Client: My target is Darcynin, from the Telluria group: MTLANQETLPALTGFIVVKALPAWTSLGFGEQLVLLQAHVEPVLQRYHEQVRLLMYDVEKALTSAATDIWVWESTDRAAYNQLMVDLQKTPFWGRYFEVLDMLDGARGDAIFQLSSWQFRTGVPVME
My starting antibody Fv is: VH: EVQLVESGGGLVQPGGSLRLSCAASGFLFRVYAMSWVRQAPGKGLEWVSLIDIDGSTTYADSVKGRFIISRDNSKNTLYLQMNSLRAEDTAVYYCARRGSNNALDVWGQGTTVTVSS VL: DIQLTQSPSFLSASVGDRVTITCRASQGIDDDLAWYQQKPGKAPKLLIYGASELESGVPSRFSGSGSGTEFKLTISSLQPEDFATYYCQQEDDSDRLTFGQGTRLEIK

The two are predicted to dock like this:
């Protein structure tokens, strides 16, 4: 349940911009799932109370350089930093995906979120 | 292409200091842990130090307190500051990238440090 | 600290032989054991990572096996270009790396 009152702003959001490599793209879905379960799932479970992952497929929305963005929401900078250390030890860091960029930050000022205008896919939304 | 190129080696007297550099290219440097490994003439490989992506550092006991590993991510460069040098520090020093499963998957060609009177 | 002891320290074998080099850890370690080949005057080259995974570009005659305290590097049919010194390596939970003392392989 997304209880709006229980959703807090994460202390930070991390973005890992990646390009899938032939070692990954040549695999069938079942093989990819086995590798995710073997290498990524244990790392995520280690930090599940502080960090969550959202994966975005951006191949069609961006230039040919990037294929995915891994978006991390964390309540704890130290946990996030340690998760990144653990993740870079997996074959997902450099063998299956090339890491093109790594960014993180706090969500912006809430005042910008109170604007009377919202834009999505070419249609302004007024309050 | 992925490359590591060490520099800064040379001849130095015992008790002296020397700073090694390692220039990285062809990969996103700041998202990899980096290591120094040395090899004395005719001897095996000896790990020296590691700096991880969060800036944390570890050192072999033989160099702790004398050597300082650091990195400048804006210059894609790894450093090793070597102080209070001793004859047993004479070696070829390799820069290496730590990859999957804690393996060193990319190595430079090394730079030679000679500590001699 | 974890110590890695390789055996044998020196090995002489003929082209076509099957060769096995053993790396023994002083205490149990994860499967994160790596093997390197180093030819004279050159930097080491990664052969095997994760105890048994073949690095890209490494000939399939090389293989790795083992777990816990005992690991092996096998060359199934020795070639003249396999003359080199071989090292095992691990990283412990405190990010300290150790190498075995090396195994020098000569072709006769």
């Amino acid at each position: 349940m997304t209880l709006a009152n229980q959703e807090t702003l994460p202390a930070l959001t991390g973005f890992i911009v990646v390009k899938a490599l032939p070692a990954w793209t040549s695999l069938g879905f079942g093989e990819q799932l086995v590798l995710l379960q073997a290498h990524v799932e244990p790392v995520l479970q280690r930090y599940h109370e502080q960090v969550r992952l959202l994966m975005y497929d951006v191949e069609k929305a961006l230039t040919s350089a990037a294929t995915d963005i891994w978006v991390w929401e964390s309540t704890d900078r130290a946990a996030y930093n340690q998760l990144m250390v653990d993740l870079q030890k997996t074959p997902f860091w450099g063998r299956y995906f090339e890491v093109l960029d790594m960014l993180d930050g706090a969500r912006g000022d809430a005042i910008f979120q109170l604007s009377s205008w919202q834009f999505r896919t070419g249609v302004p939304v007024m309050e | 292409e992925v490359q590591l190129v060490e520099s800064g080696g040379g001849l130095v007297q015992p008790g002296g200091s020397l700073r090694l550099s390692c220039a990285a290219s062809g990969f996103l440097f700041r998202v990899y842990a980096m290591s120094w490994v040395r090899q004395a003439p005719g001897k095996g490989l000896e790990w020296v130090s590691l700096i991880d992506i969060d800036g944390s550092t570890t050192y072999a006991d033989s160099v702790k307190g004398r050597f300082i590993i650091s990195r400048d991510n804006s210059k894609n460069t790894l450093y090793l500051q070597m102080n209070s040098l001793r004859a047993e520090d004479t070696a070829v020093y390799y820069c290496a990238r730590r990859g999957s499963n804690n393996a060193l998957d990319v190595w430079g060609q090394g730079t030679t440090v000679t500590v001699s009177s | 600290d974890i110590q890695l002891t390789q055996s044998p320290s020196f090995l002489s074998a003929s082209v076509g032989d099957r060769v096995t080099i053993t790396c023994r850890a002083s205490q149990g370690i994860d499967d994160d054991l790596a093997w390197y080949q180093q030819k004279p005057g050159k930097a080491p080259k990664l052969l095997i990572y994760g105890a048994s995974e073949l690095e890209s570009g490494v000939p399939s005659r090389f293989s790795g096996s083992g777990s816990g305290t005992e690991f092996k590097l096998t060359i199934s049919s020795l070639q003249p270009e396999d003359f080199a010194t071989y090292y095992c390596q691990q990283e412990d939970d405190s990010d300290r790396l150790t190498f075995g003392q090396g195994t020098r392989l000569e072709i006769k």
How does it sit?

Consultant: All structures and effects here are predicted, not measured, and numbering runs sequentially along each chain. Heavy-chain CDR-H1 lies across target W93 and the V99–M102 strand, where heavy-chain R30 pairs with target D101. CDR-H2 rests on the target helix around V85, and CDR-H3 follows target K89–R95. Light-chain E91 and D95 form salt bridges with target K89, and light-chain E55 with target R95.

Client: The first step swaps heavy-chain R to K at position 30 and A to N at 33. Where does it land?

Consultant: Below the start, in the predictions, with no reliable placement. Lysine keeps the charge that pairs with target D101, while asparagine adds bulk near target Q88. Either swap could be responsible.

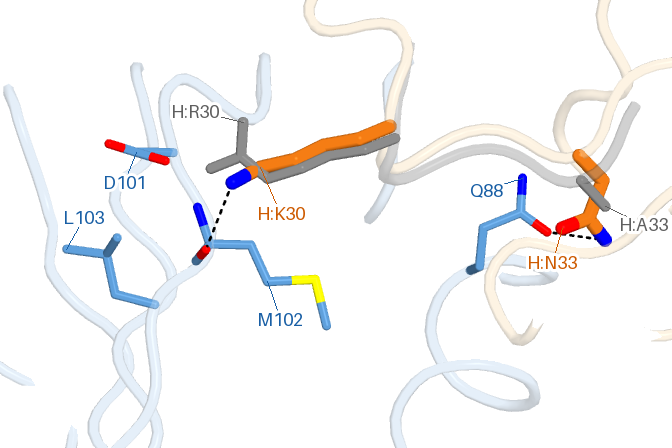
Heavy-chain R30K and A33N near target Q88, D101 and M102, with old side chains gray, new ones orange and target residues blue. Each close-up shows one of several predicted models, with close polar atoms joined by dashes; the text follows the consensus of the predictions, so the two can differ.

Client: What affinity change is expected from heavy-chain D to N at position 54?

Consultant: A predicted increase, making this the best design so far. Aspartate rested against target V85; asparagine meets target N81 and hydrogen-bonds to its backbone. The amide can donate that bond, as a carboxylate cannot, which probably explains the gain.

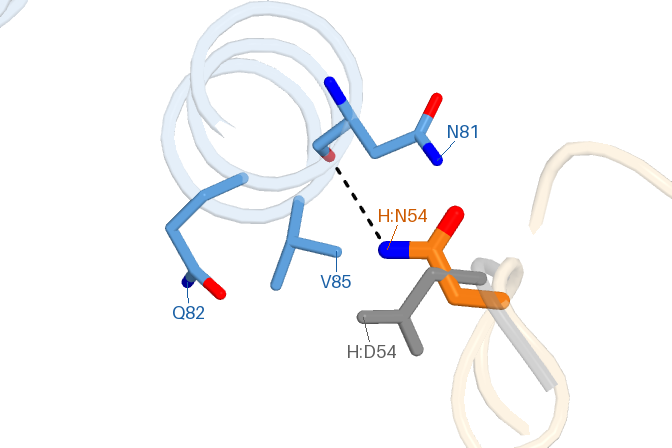
Heavy-chain D54N beside target N81, Q82 and V85.

Client: Does affinity improve with heavy-chain L to E at 28, D to G at 52 and S to N at 100?

Consultant: No, predicted affinity drops sharply, and the placement becomes uncertain. Leucine lay against target V99 and D101, so glutamate might repel D101. The other swaps, near target V85 and P91, may also contribute.

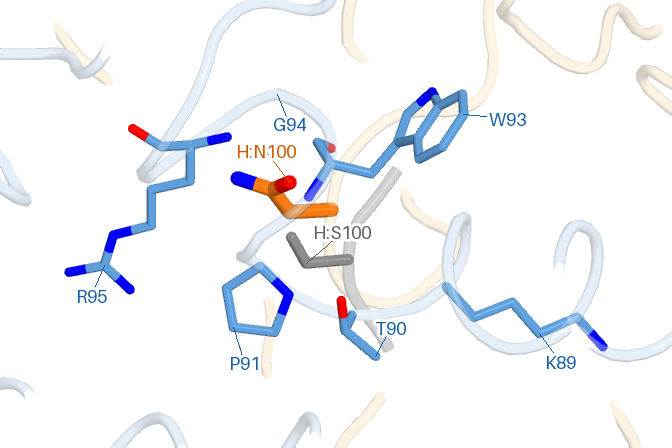
Heavy-chain S100N beside the target's K89–R95 stretch.

Client: After heavy-chain V to Y at 31 and D to V at 52, how well does it bind?

Consultant: Much less well, by prediction, with no dependable pose. The original valine nestled among target W93, V99 and M102, where tyrosine may not fit. Aspartate only grazed target V85, but its replacement isn't cleared.

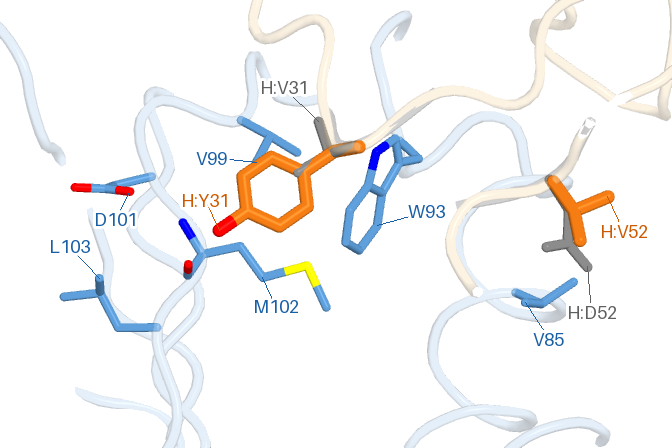
Heavy-chain V31Y and D52V, overlaid on the earlier pose, near target V85, W93, V99 and M102.

Client: Should I expect heavy-chain R to I at 30 and S to L at 100 to change binding?

Consultant: Yes, predicted binding is far worse, and the complex is uncertain. Isoleucine can reproduce neither arginine's salt bridge to target D101 nor its side-chain hydrogen bond to the target M102 backbone. Leucine may also crowd target P91.

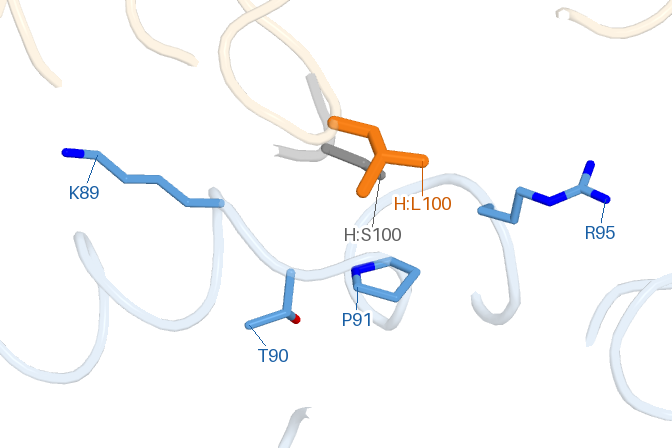
Heavy-chain S100L near target K89, T90, P91 and R95.

Client: Where does heavy-chain R to H at 30, with V to I at 31, land?

Consultant: Far below the best design so far, in predictions that settle on no trustworthy pose. Histidine is shorter and mostly neutral, probably a poor partner for target D101, while isoleucine adds bulk against target W93.

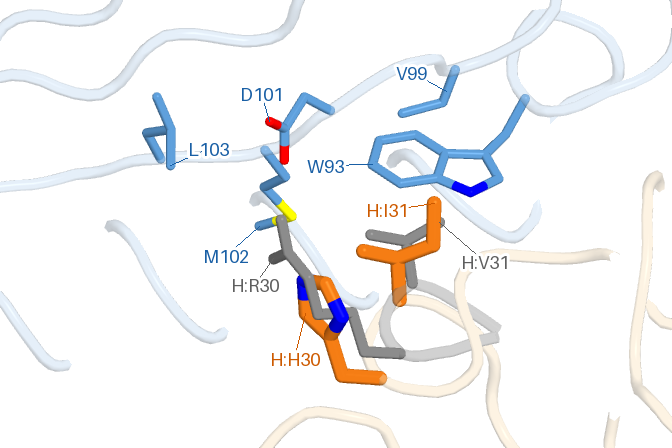
Heavy-chain R30H and V31I near target W93, V99, D101 and M102.

Client: What is the expected affinity change for heavy-chain L to K at 28?

Consultant: A predicted decrease. Lysine trades target V99 for L100 and touches target D101 without a salt bridge. Heavy-chain N54 loses target N81, although light-chain S94 gains a hydrogen bond to target K89. Leucine's hydrophobic contact seems to seat the binder better.

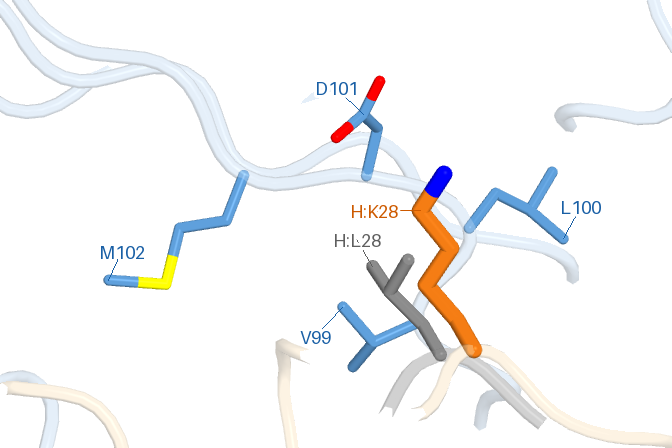
Heavy-chain L28K along target V99–M102.

Client: Do heavy-chain Y to E at 32 and I to W at 53 improve affinity?

Consultant: No, computed affinity falls steeply, without a credible pose. Tyrosine lay against target W93, and isoleucine against target M84 and V85. Charge at one hydrophobic contact, or a large ring at the other, could be disruptive.

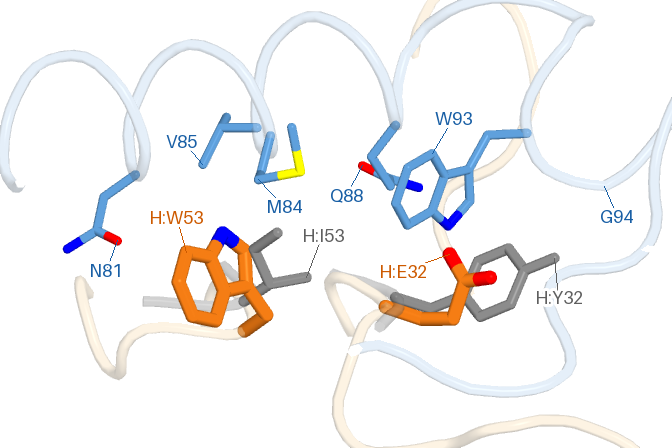
Heavy-chain Y32E and I53W, overlaid on the earlier pose, near target M84, V85 and W93.

Client: How well does it bind after heavy-chain R to K at 30, R to N at 98 and N to M at 101?

Consultant: Much better, by prediction, so this becomes the best design so far. Lysine preserves the bonds to target D101 and M102, turning suspicion in the first step toward heavy-chain N33. Positions 98 and 101 keep their backbone bonds to target Q88 and K89, respectively. Heavy-chain A33 and S100 gain hydrogen bonds to target Q88 and T90. Removing arginine's positive charge beside target K89 plausibly helps, but no swap is isolated.

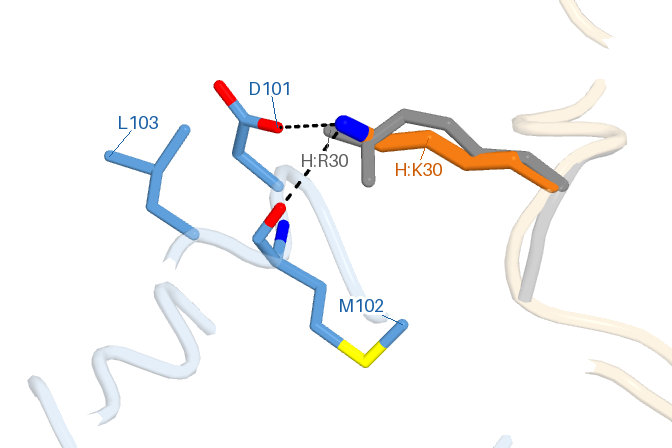
Heavy-chain R30K beside target D101, M102 and L103.

Client: Should I expect heavy-chain N to Y at 54 and G to T at 99 to leave binding intact?

Consultant: No, it is predicted to weaken. Tyrosine spreads over target N81, M84, V85 and M102 but gives up the hydrogen bond to N81; threonine only brushes target Q88. Heavy-chain Y32, A33 and I53 lose contacts, suggesting the added bulk shifts the binder.

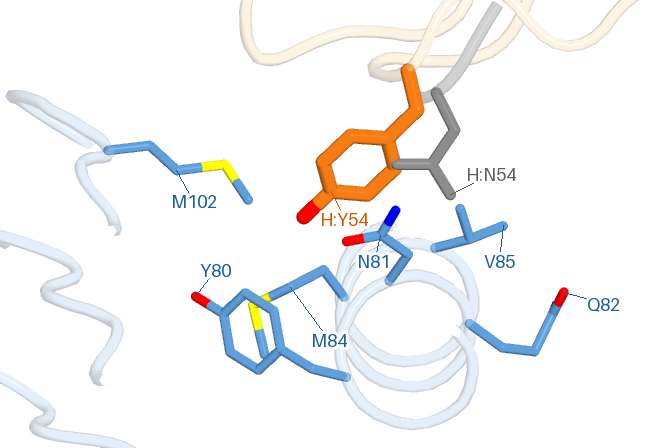
Heavy-chain N54Y near target N81, M84, V85 and M102.

Client: Where does the step with heavy-chain V to Y at 31, D to M at 52 and I to F at 53 land?

Consultant: Far below the best design so far, as modelled, and its placement is unreliable. All three swaps enlarge side chains facing target W93 or the helix at M84 and V85, so crowding is plausible.

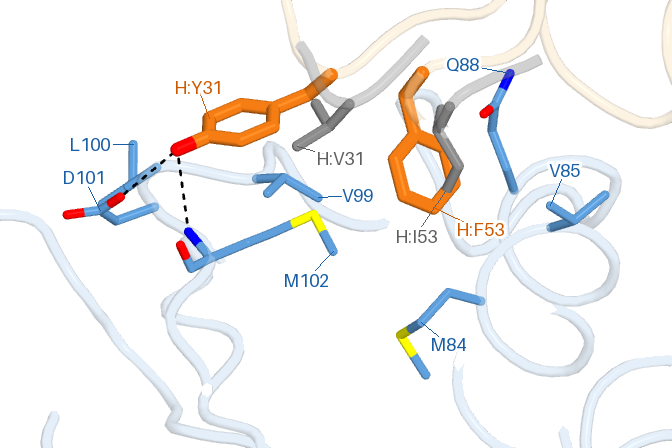
Heavy-chain V31Y and I53F near target M84, V85, V99 and M102.

Client: What affinity change comes with heavy-chain V to A at 31 and Y to R at 32?

Consultant: None to speak of is predicted, so neither swap is kept. Alanine loses target V99 but retains target M102 and the backbone bond to target W93, which arginine merely skims. At target R95, light-chain Y49 gains a hydrogen bond while heavy-chain D105 loses a salt bridge. Gains and losses may cancel.

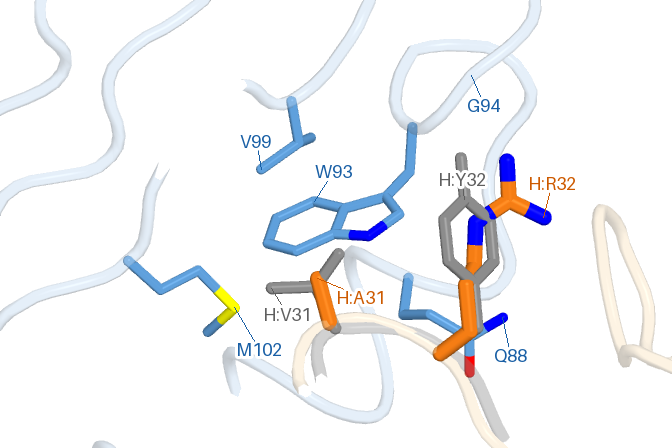
Heavy-chain V31A and Y32R near target W93, V99 and M102.

Client: Does affinity improve with heavy-chain S to N at 100 and N to H at 102?

Consultant: No, predicted affinity drops. Asparagine keeps serine's hydrogen bond to target R95 and touches target P91, but loses the bond to target T90. Histidine leans more fully on target K89, while heavy-chain A33 loses its bond to target Q88. Larger residues may unsettle the fit.

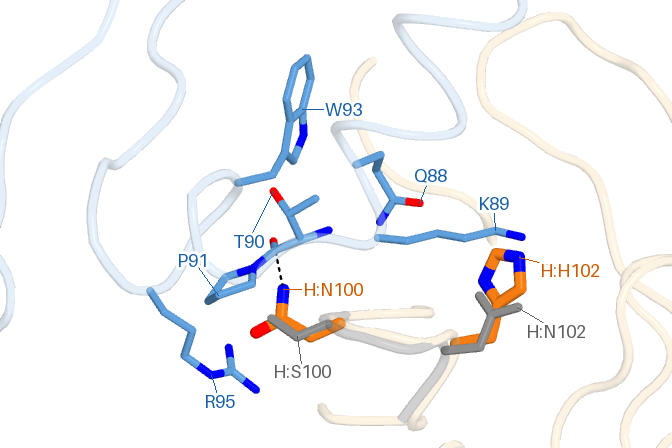
Heavy-chain S100N and N102H near target K89, T90, P91 and R95.

Client: How does it bind after heavy-chain S to K at 100, plus light-chain Y to F at 49 and D to E at 95?

Consultant: Far less well, according to the predictions. Lysine loses serine's hydrogen bonds and puts positive charge against target R95, whose salt bridges to heavy-chain D105 and light-chain E55 disappear. Phenylalanine still touches that arginine, but the new glutamate doesn't keep aspartate's bridge to target K89. Disrupted charge pairing is the likely cost.

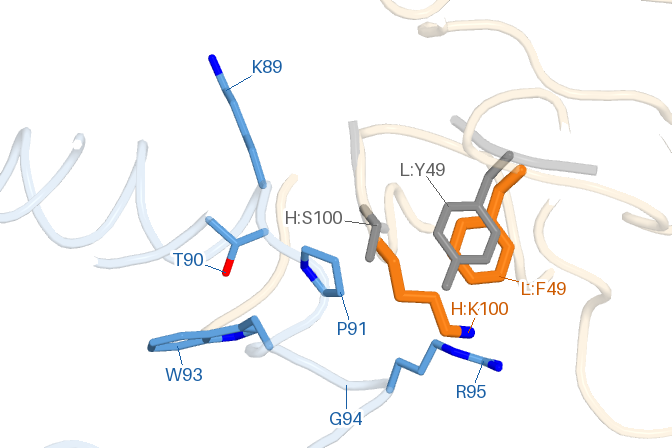
Heavy-chain S100K and light-chain Y49F near target T90, P91 and R95.

Client: Should I expect heavy-chain A to G at 33 and D to G at 52 to change binding?

Consultant: Yes, much for the worse in the predictions, which give no firm pose. Alanine's bond to target Q88 used its backbone, and aspartate simply touched target V85, so the contacts explain little. Glycines might loosen the loops.

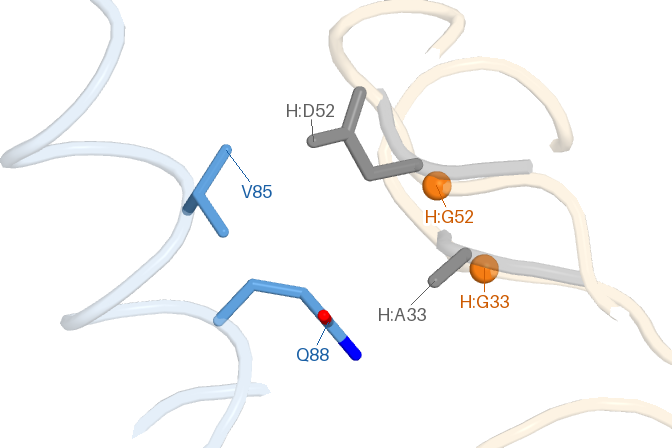
Heavy-chain A33G and D52G near target V85 and Q88.

Client: Where does heavy-chain V to A at 31, with S to A at 100, land?

Consultant: Above the best design so far, by prediction, so both swaps stay. Heavy-chain A31 retains target W93 and M102 while losing V99. Heavy-chain A100 trades hydrogen bonds with target T90 and R95 for contact with target P91. A small nonpolar group may suit that proline, though neither swap appears alone.

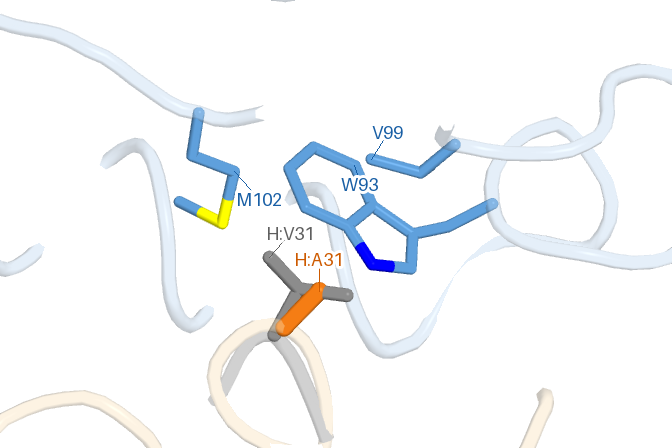
Heavy-chain V31A near target W93, V99 and M102.

Client: Which design is best overall?

Consultant: That last one, with a confidently modelled interface and predicted binding far better than the start. It carries heavy-chain K30, A31, N54, N98, A100 and M101: VH: EVQLVESGGGLVQPGGSLRLSCAASGFLFKAYAMSWVRQAPGKGLEWVSLIDINGSTTYADSVKGRFIISRDNSKNTLYLQMNSLRAEDTAVYYCARNGAMNALDVWGQGTTVTVSS VL: DIQLTQSPSFLSASVGDRVTITCRASQGIDDDLAWYQQKPGKAPKLLIYGASELESGVPSRFSGSGSGTEFKLTISSLQPEDFATYYCQQEDDSDRLTFGQGTRLEIK

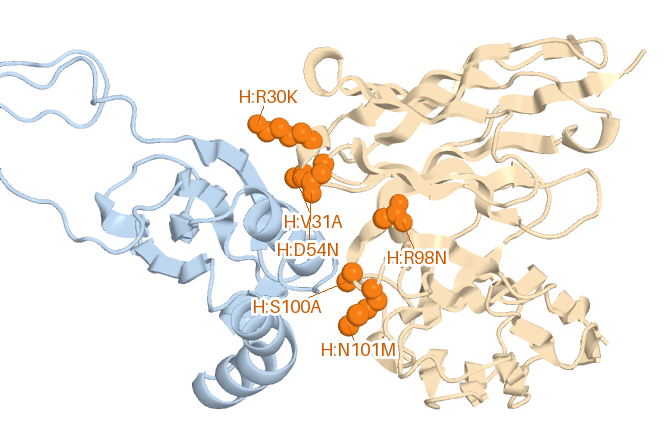
The final complex, target pale blue and binder pale orange, with side chains that differ from the start as orange spheres.

Client: What does this target want from a binder?

Consultant: On the heavy chain, the predictions favor a long positive side chain at 30 for target D101, leucine at 28 against target V99, and isoleucine at 53 against target M84 and V85. They favor asparagine at 54 for the target N81 backbone, small residues at 31 and 100, and backbone bonds from 31, 33, 98 and 101 to target W93, Q88 and K89. Target K89 and R95 appear to want acidic partners, supplied by light-chain E91, D95 and E55.

Avoid positive charge beside those two target residues, bulk at heavy-chain 31, 53 or 100, and glycine at heavy-chain 33 or 52. These warnings come from combined swaps, so they are less certain than the preferences at heavy-chain 28 and 54.